Client: My target is CheW from Caldicellulosiruptor, a coupling protein in bacterial chemotaxis.

Its sequence is: MEQYLIFRLADEHYGLNVNNIENIEKLMPITRVPHTKEYVKGVINLRGEIVPVIDLREKIGVEKEDFGEETRILIVNWKSEFKVGLIIDEVLDVVYLSKEDFDQATRDRNEFKFSIAKYNGLLINIINLEDVLFEKTEEV

My starting minibinder, 73 residues long, is: MSKEEREKYLKKLKGEIKDYVDFILDIMGIKAEDVTEKDFEYLLELIAFKFGLTEEDEIEVAREAIEEVLASR

Here is the predicted structure of the unmutated complex.
């Protein structure tokens, strides 16, 4: 049984293991960096630390909502060493999920495969952090 | 700090900077061939700020680290 942050991207629900999450921030000024992928919004200055920011909606390929009061930047740690900000539409809950909550089926969206958990009648797309942070090398 | 201790420090620093540069380039999807001279200097400024680099030998190590990562791609 592990803790997951449940959050919304457009009309879909996603979960990320809390062990990957350092903090949740409100939107703040993002400095654009040239020659990046469209889903890379730039960098933020997080209390003196420069952190790259990715629009998770654009990365996964879900419909973009306009930024609003519920928009958040999830600050995640890659390998407990490098921070990345992930723009999401709304934080919903923090829940415990056990193996019984997981479906054997997965869900495909573009190049991404998500494990599926069921919670309170909702289907939750469970994110593997590495899969959404980096472009996968093509293997035929 | 002895000369030997300084060299060991700089070698370790270079490795850490290379890891960070690899991470940044991967996260942001920046291709090595797209990095202009201005982009390089900007990245160097970000690295210097992140690692608190103030000494000339540290800045040169950071420059070498960026160059080596770009060359490997």
């Amino acid at each position: 049984m592990e803790q997951y942050l449940i959050f919304r991207l457009a009309d879909e629900h996603y979960g990320l293991n809390v062990n990957n999450i350092e903090n949740i921030e409100k939107l703040m000024p993002i400095t654009r960096v040239p020659h990046t992928k469209e889903y890379v919004k730039g960098v933020i200055n997080l209390r003196g630390e420069i952190v790259p920011v990715i629009d998770l909606r654009e990365k996964i390929g879900v419909e973009k909502e306009d930024f609003g009061e519920e928009t958040r930047i999830l600050i995640v740690n890659w390998k407990s060493e490098f921070k990345v900000g992930l723009i999401i539409d709304e934080v919903l809950d923090v829940v415990y999920l056990s193996k019984e909550d997981f479906d054997q089926a997965t869900r495909d969206r573009n190049e991404f495969k998500f494990s599926i958990a069921k919670y309170n009648g909702l289907l939750i797309n469970i994110i593997n952090l590495e899969d959404v942070l980096f472009e996968k090398t093509e293997e035929v | 700090m002895s000369k030997e201790e300084r060299e060991k420090y700089l070698k370790k620093l270079k490795g850490e900077i290379k890891d960070y540069v690899d991470f940044i380039l991967d996260i942001m999807g920046i291709k090595a061939e797209d990095v202009t001279e201005k982009d390089f200097e900007y990245l160097l400024e970000l690295i210097a700020f992140k690692f608190g680099l103030t000494e000339e030998d540290e800045i040169e190590v950071a420059r070498e680290a960026i160059e080596e990562v770009l060359a490997s791609r």

Where does it sit on the target?

Consultant: On a largely hydrophobic site made mostly of strands and loops. The binder's first helix covers target Pro52, Ile54, Trp78, Phe82, Val84, Leu133 and Phe134. The end of that helix and the following loop meet the target loop around His35, while the second helix reaches target Gly48, Glu49 and Ile50. All structures and binding effects here are computed predictions, plausible but unmeasured.

Client: Call the best design at each point the parent. For the first trial, what would you expect from Lys50→His in the binder?

Consultant: Expect much stronger binding, probably. Lys50, on the second helix, forms a salt bridge with target Glu49. Histidine gives that up, rests against target Glu49 and Ile50, and hydrogen bonds to the Ile50 backbone. Binder Tyr20 also gains a hydrogen bond to that backbone, and binder Phe49 reaches target Asn45. A compact polar ring may suit this strand better than a flexible charged chain. His50 is carried forward.

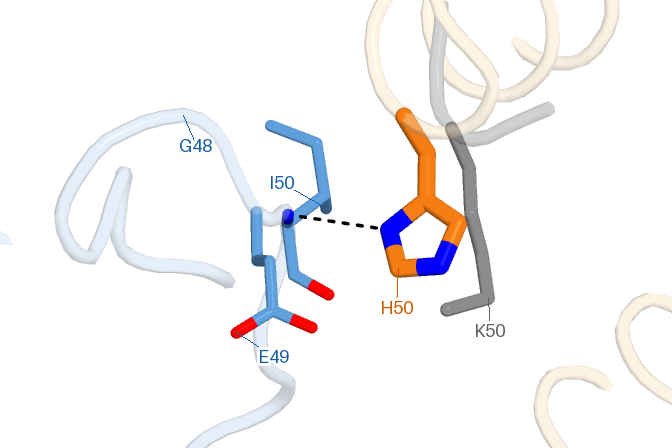
Lys50→His beside target Gly48, Glu49 and Ile50, with the old side chain gray, the new one orange and target residues blue. These views use one predicted model apiece and draw its polar contacts as dashes; the description keeps to bonds found in a majority of the models.

Client: Is Met28→Tyr something I'd regret ordering?

Consultant: Probably; predicted binding gets far worse. Met28, on the first helix, nestles among target Val33, Thr36, Val40 and Pro52, and its backbone hydrogen bonds to that of target Lys37. The tyrosine variant has no reliable placement on the target. I infer that a broad, rigid ring fits this hollow poorly.

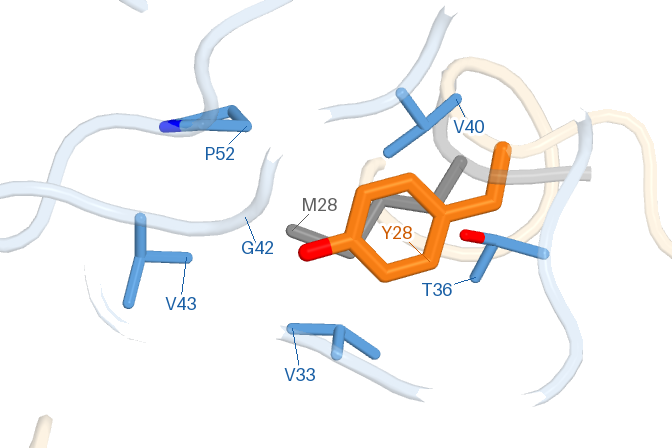
Met28→Tyr among target Val33, Thr36, Val40 and Pro52.

Client: Would Phe23→Ala bind weaker than the parent, or stronger?

Consultant: Much weaker, by prediction. Phe23 projects from the first helix into a cluster of target Trp78, Phe82, Val84 and Phe134. With alanine, no convincing complex emerges. A lone methyl group presumably leaves most of that greasy patch uncovered.

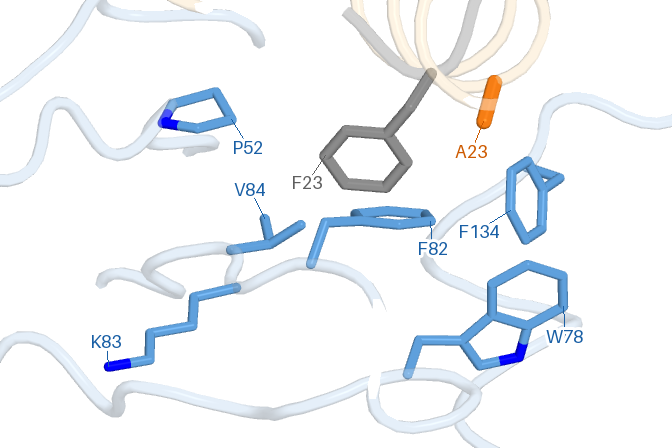
Phe23→Ala facing target Trp78, Phe82, Val84 and Phe134.

Client: True or false: compared with the parent, Met28→Leu changes binding very little.

Consultant: False; modelled binding deteriorates sharply. Where methionine fits between the target's Val33 loop and Pro52, leucine leaves the binder's position uncertain. Hydrophobicity and similar size are apparently insufficient. Since tyrosine also fails, the hollow may need methionine's slender, unbranched chain.

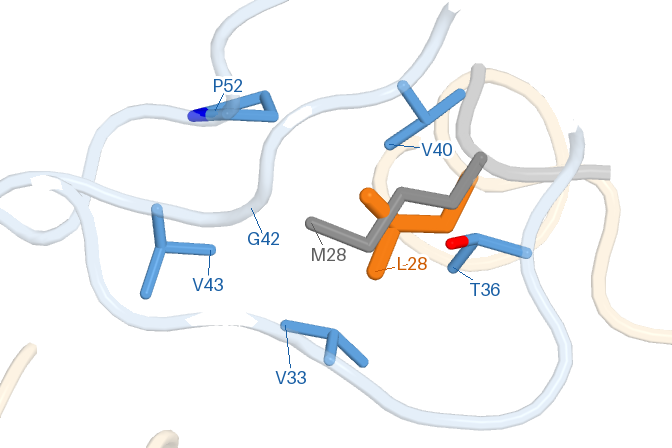
Met28→Leu with target Val33, Thr36, Val40 and Pro52.

Client: Rate Asp34→Tyr as a mutation for binding.

Consultant: Very harmful, according to the prediction. Asp34 lies in the binder loop between the first two helices and leans on target His35. The variant has no trustworthy bound arrangement, so its contacts are unknown. A small acidic group may simply be a better neighbor for that histidine than a bulky ring.

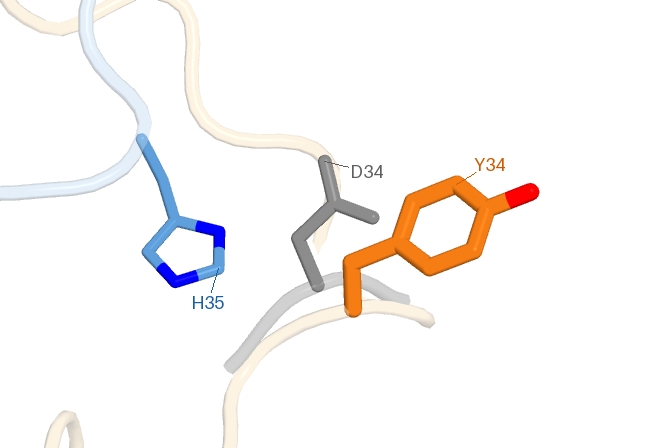
Asp34→Tyr near target His35, with the variant laid onto the parent's pose.

Client: Is the Phe23→Glu variant a stronger binder than the parent?

Consultant: No, it is predicted to be far weaker. The ring that meets target Trp78, Phe82, Val84 and Phe134 is gone, and the binder cannot be docked with confidence. Burying a carboxylate among those nonpolar side chains would probably strip away its water and offer little in return.

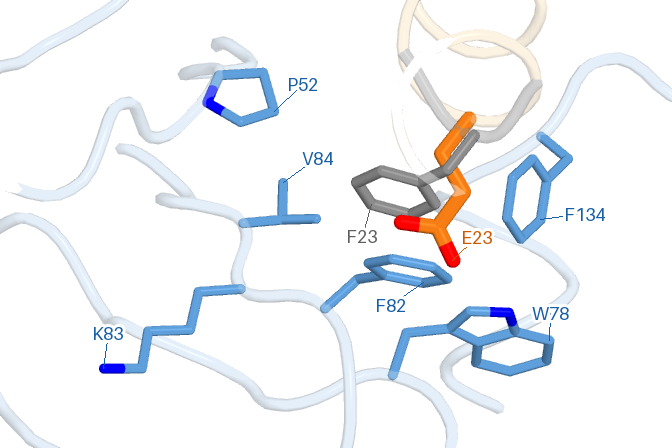
Phe23→Glu overlaid on the parent's pose, beside target Trp78, Phe82, Val84 and Phe134.

Client: What would you expect if Ile30→Tyr were applied?

Consultant: Expect much weaker binding, likely. Ile30 sits in the binder loop just after the first helix, touching target Thr36. Tyrosine yields no dependable binding geometry. Isoleucine may act as a compact wedge that also shapes its own loop, though that contact alone hardly explains so large a loss.

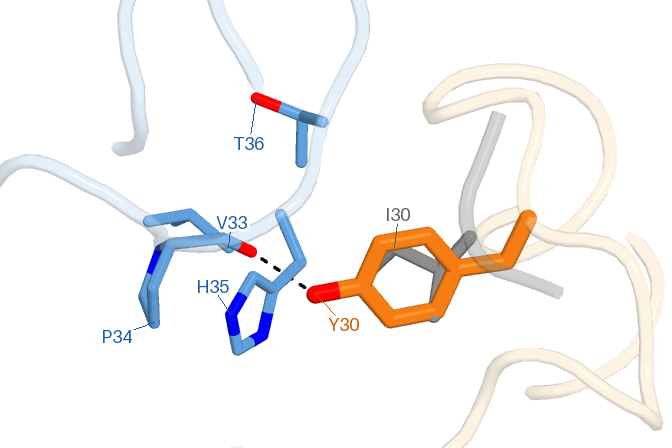
Ile30→Tyr alongside target Val33, Pro34, His35 and Thr36.

Client: Would I regret ordering Asp26→Asn?

Consultant: Probably; computed binding gets worse. Asp26, on the first helix, lies against target Phe134, and asparagine does the same. The mutation removes a negative charge while nearly preserving shape, so the charge may matter, but the contacts do not explain the decline.

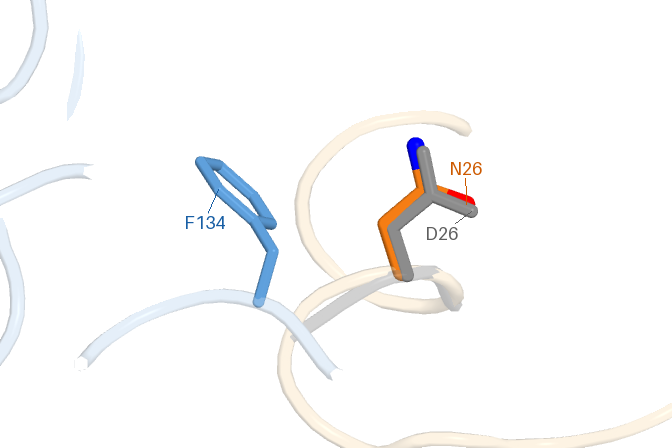
Asp26→Asn next to target Phe134.

Client: Would the Phe23→Thr variant be weaker or stronger than the parent?

Consultant: Far weaker is the prediction. Threonine is short and partly polar, unlikely to span target Trp78, Phe82, Val84 and Phe134 as phenylalanine does, and the complex is again uncertain. Together with alanine and glutamate, it suggests that this position needs a large nonpolar surface.

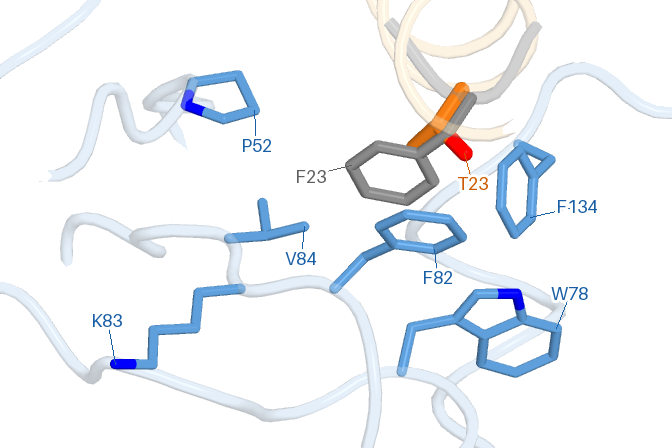
Phe23→Thr superimposed on the parent's pose, with target Trp78, Phe82, Val84 and Phe134.

Client: True or false: Leu46→Ile makes very little difference to binding.

Consultant: False; predicted binding deteriorates greatly. In the parent, Leu46 on the second helix only grazes target Ile50. Isoleucine makes fuller contact with it, and binder Tyr42 picks up target Val33 and Pro34, so the contacts do not account for the loss. Branching close to the backbone might disturb the helix or the binder's own packing.

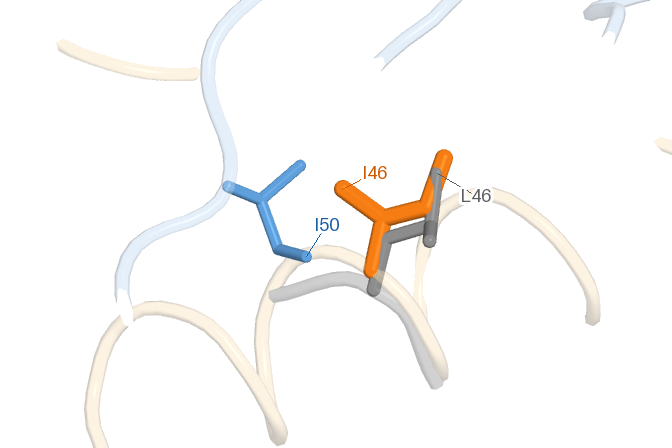
Leu46→Ile beside target Ile50.

Client: How would you rate Asp34→Leu?

Consultant: Very harmful to modelled binding. Aspartate touches target His35, whereas leucine finds no lasting partner on the target. Binder Tyr42 gains contact with target Val33 and Pro34 here too, without rescuing the design. As with tyrosine at position 34, a larger, uncharged residue seems ill suited to this loop.

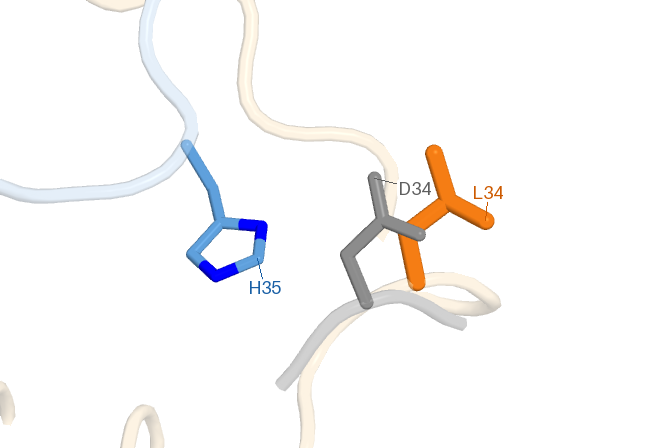
Asp34→Leu near target His35.

Client: Does Tyr20→His give a stronger binder than the parent?

Consultant: No, a much weaker one is expected. Tyr20, on the first helix, rests against target Phe82 and hydrogen bonds to the backbone of target Ile50. The histidine variant settles into no credible position. Its smaller, more polar ring probably cannot bridge those two parts of the site.

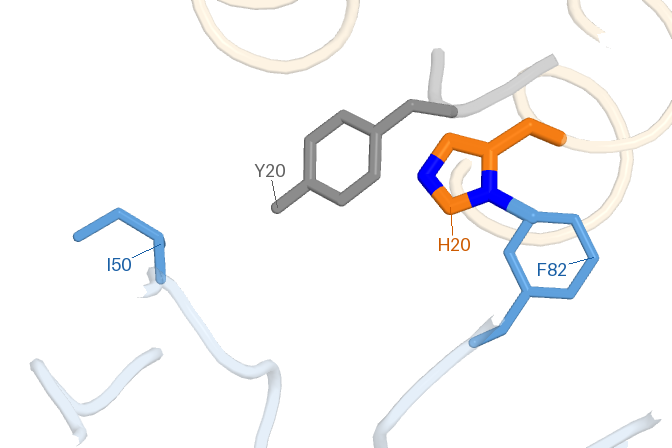
Tyr20→His with target Ile50 and Phe82.

Client: What should I expect from Ile30→Glu?

Consultant: Expect far weaker binding, likely. The parent's isoleucine contacts target Thr36, while with glutamate the binder's placement is unresolved. Both a charged chain and a large aromatic fare badly here, consistent with a need for compact hydrophobic packing where the two loops meet.

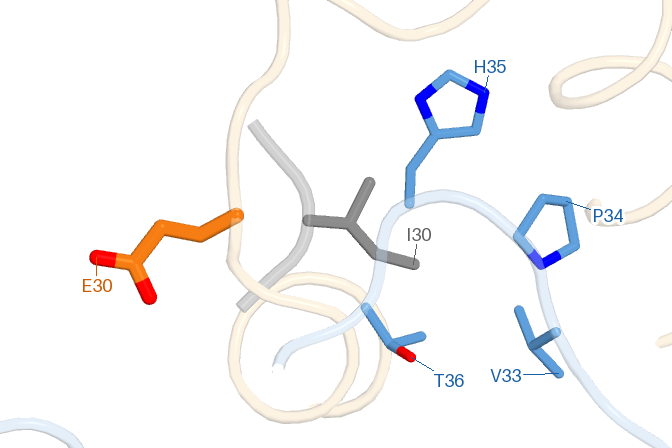
Ile30→Glu laid onto the parent's pose, beside target Val33, Pro34, His35 and Thr36.

Client: Is Ile24→Trp a mutation I'd regret?

Consultant: No, it improves predicted binding. Ile24, on the first helix, touches target Pro52; tryptophan keeps that contact and extends to target Ile50. Binder Tyr42 gains contact with target Pro34, while binder Tyr20 loses its hydrogen bond to the Ile50 backbone. The new side chain may fit this nonpolar surface better, or the helix may benefit from losing isoleucine's branch near the backbone. Trp24 joins His50 in the parent.

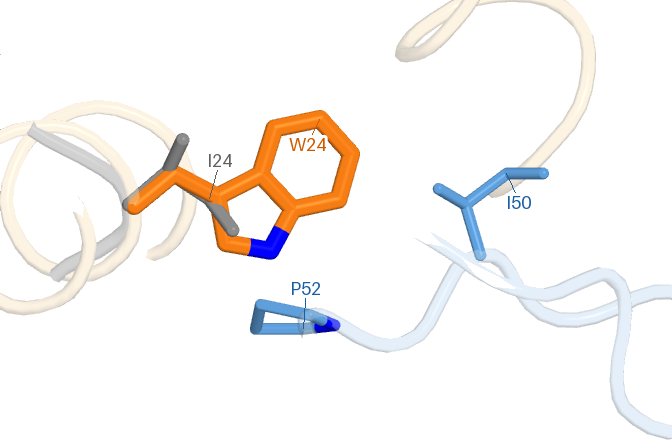
Ile24→Trp against target Ile50 and Pro52.

Client: Would Tyr42→Phe bind weaker or stronger than this parent?

Consultant: Much weaker, as modelled. Tyr42, on the second helix, lies against target Val33 and Pro34, but phenylalanine merely brushes Val33. The changes spread: binder Trp24 trades target Ile50 for Val43, binder Met28 loses target Pro52, and binder Asp34 loses target His35. Only a hydroxyl is removed, so I infer that it helps position the ring and its neighbors, although no hydrogen bond from it to the target is evident.

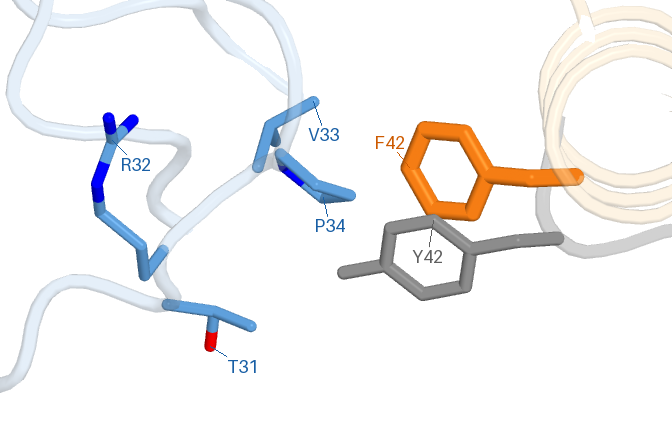
Tyr42→Phe beside target Thr31, Arg32, Val33 and Pro34.

Client: True or false: compared with the parent, Trp24→Leu changes binding very little.

Consultant: True, in the prediction. Leucine keeps target Pro52 but gives up Ile50. Binder Tyr20 regains its hydrogen bond to the Ile50 backbone, and binder Phe23 exchanges target Phe134 for Pro52. These shifts may offset one another, and tryptophan's bulk appears dispensable. Unlike isoleucine, neither residue branches at the beta carbon, which fits the helix explanation. The parent keeps Trp24.

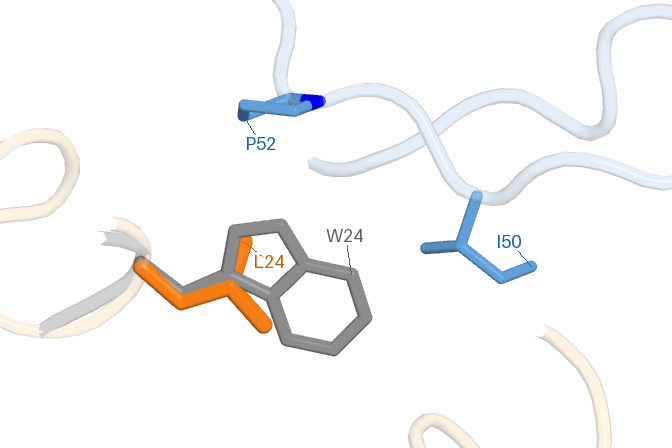
Trp24→Leu with target Ile50 and Pro52.

Client: Rate Ile27→Val for its effect on binding.

Consultant: Beneficial, the prediction says. Ile27, on the first helix, contacts target Pro52, Ile54, Val84, Leu133 and Phe134. Valine, a carbon smaller, retains Ile54, Val84 and Phe134 and lets go of the others. Lost contacts do not explain a gain, but a shorter side chain might relieve crowding and let the helix seat more comfortably. Val27 is carried forward.

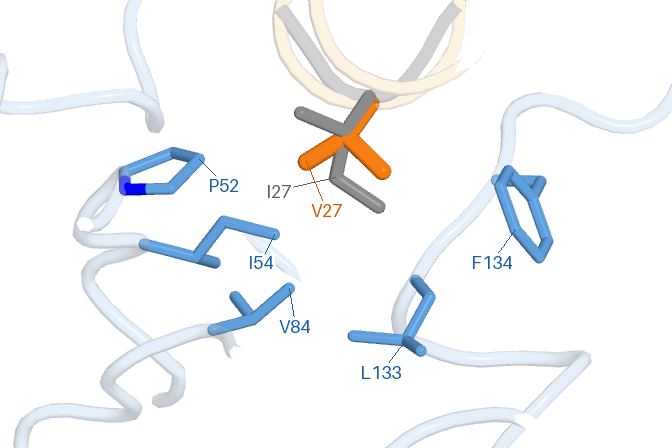
Ile27→Val among target Pro52, Ile54, Val84, Leu133 and Phe134.

Client: Which design comes out best overall?

Consultant: Ile24→Trp/Ile27→Val/Lys50→His, which has a confidently modelled interface and is predicted to bind far better than the start.

Its sequence is: MSKEEREKYLKKLKGEIKDYVDFWLDVMGIKAEDVTEKDFEYLLELIAFHFGLTEEDEIEVAREAIEEVLASR

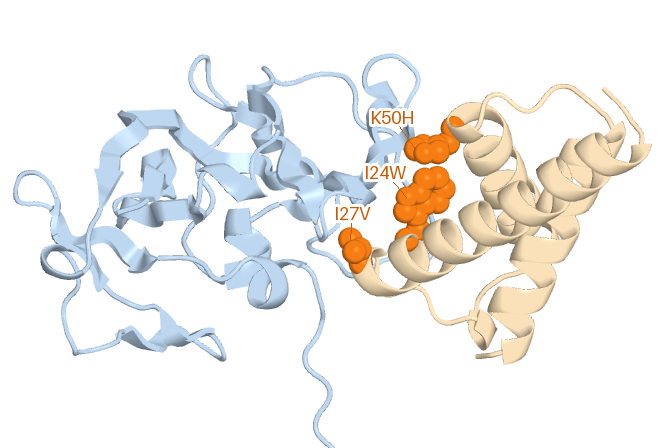
The whole final complex, with the target pale blue, the binder pale orange and side chains that differ from the start as orange spheres.

Client: So what does this target want from a binder?

Consultant: The predictions favor a closely fitted hydrophobic face on the first helix. Binder Phe23 supplies a large ring for the target's aromatic cluster, Tyr20 covers target Phe82, and Met28 threads a flexible chain between target Val33, Thr36, Val40 and Pro52. At binder position 24, tryptophan and leucine serve about equally, while position 27 prefers valine to the larger isoleucine.

In the binder loop, they favor compact Ile30 against target Thr36 and small, acidic Asp34 beside target His35. On the second helix, they favor Tyr42, hydroxyl included, against target Val33 and Pro34, and His50, which bonds to the target's backbone, over a salt-bridging lysine.

They argue against small or charged residues at binder position 23, leucine or tyrosine at 28, histidine at 20, and bulkier or chemically different replacements at 30 and 34. Even conservative swaps such as Asp26→Asn and Leu46→Ile are best avoided: on this surface, predicted binding seems to depend more on precise fit and chemistry than on added contact.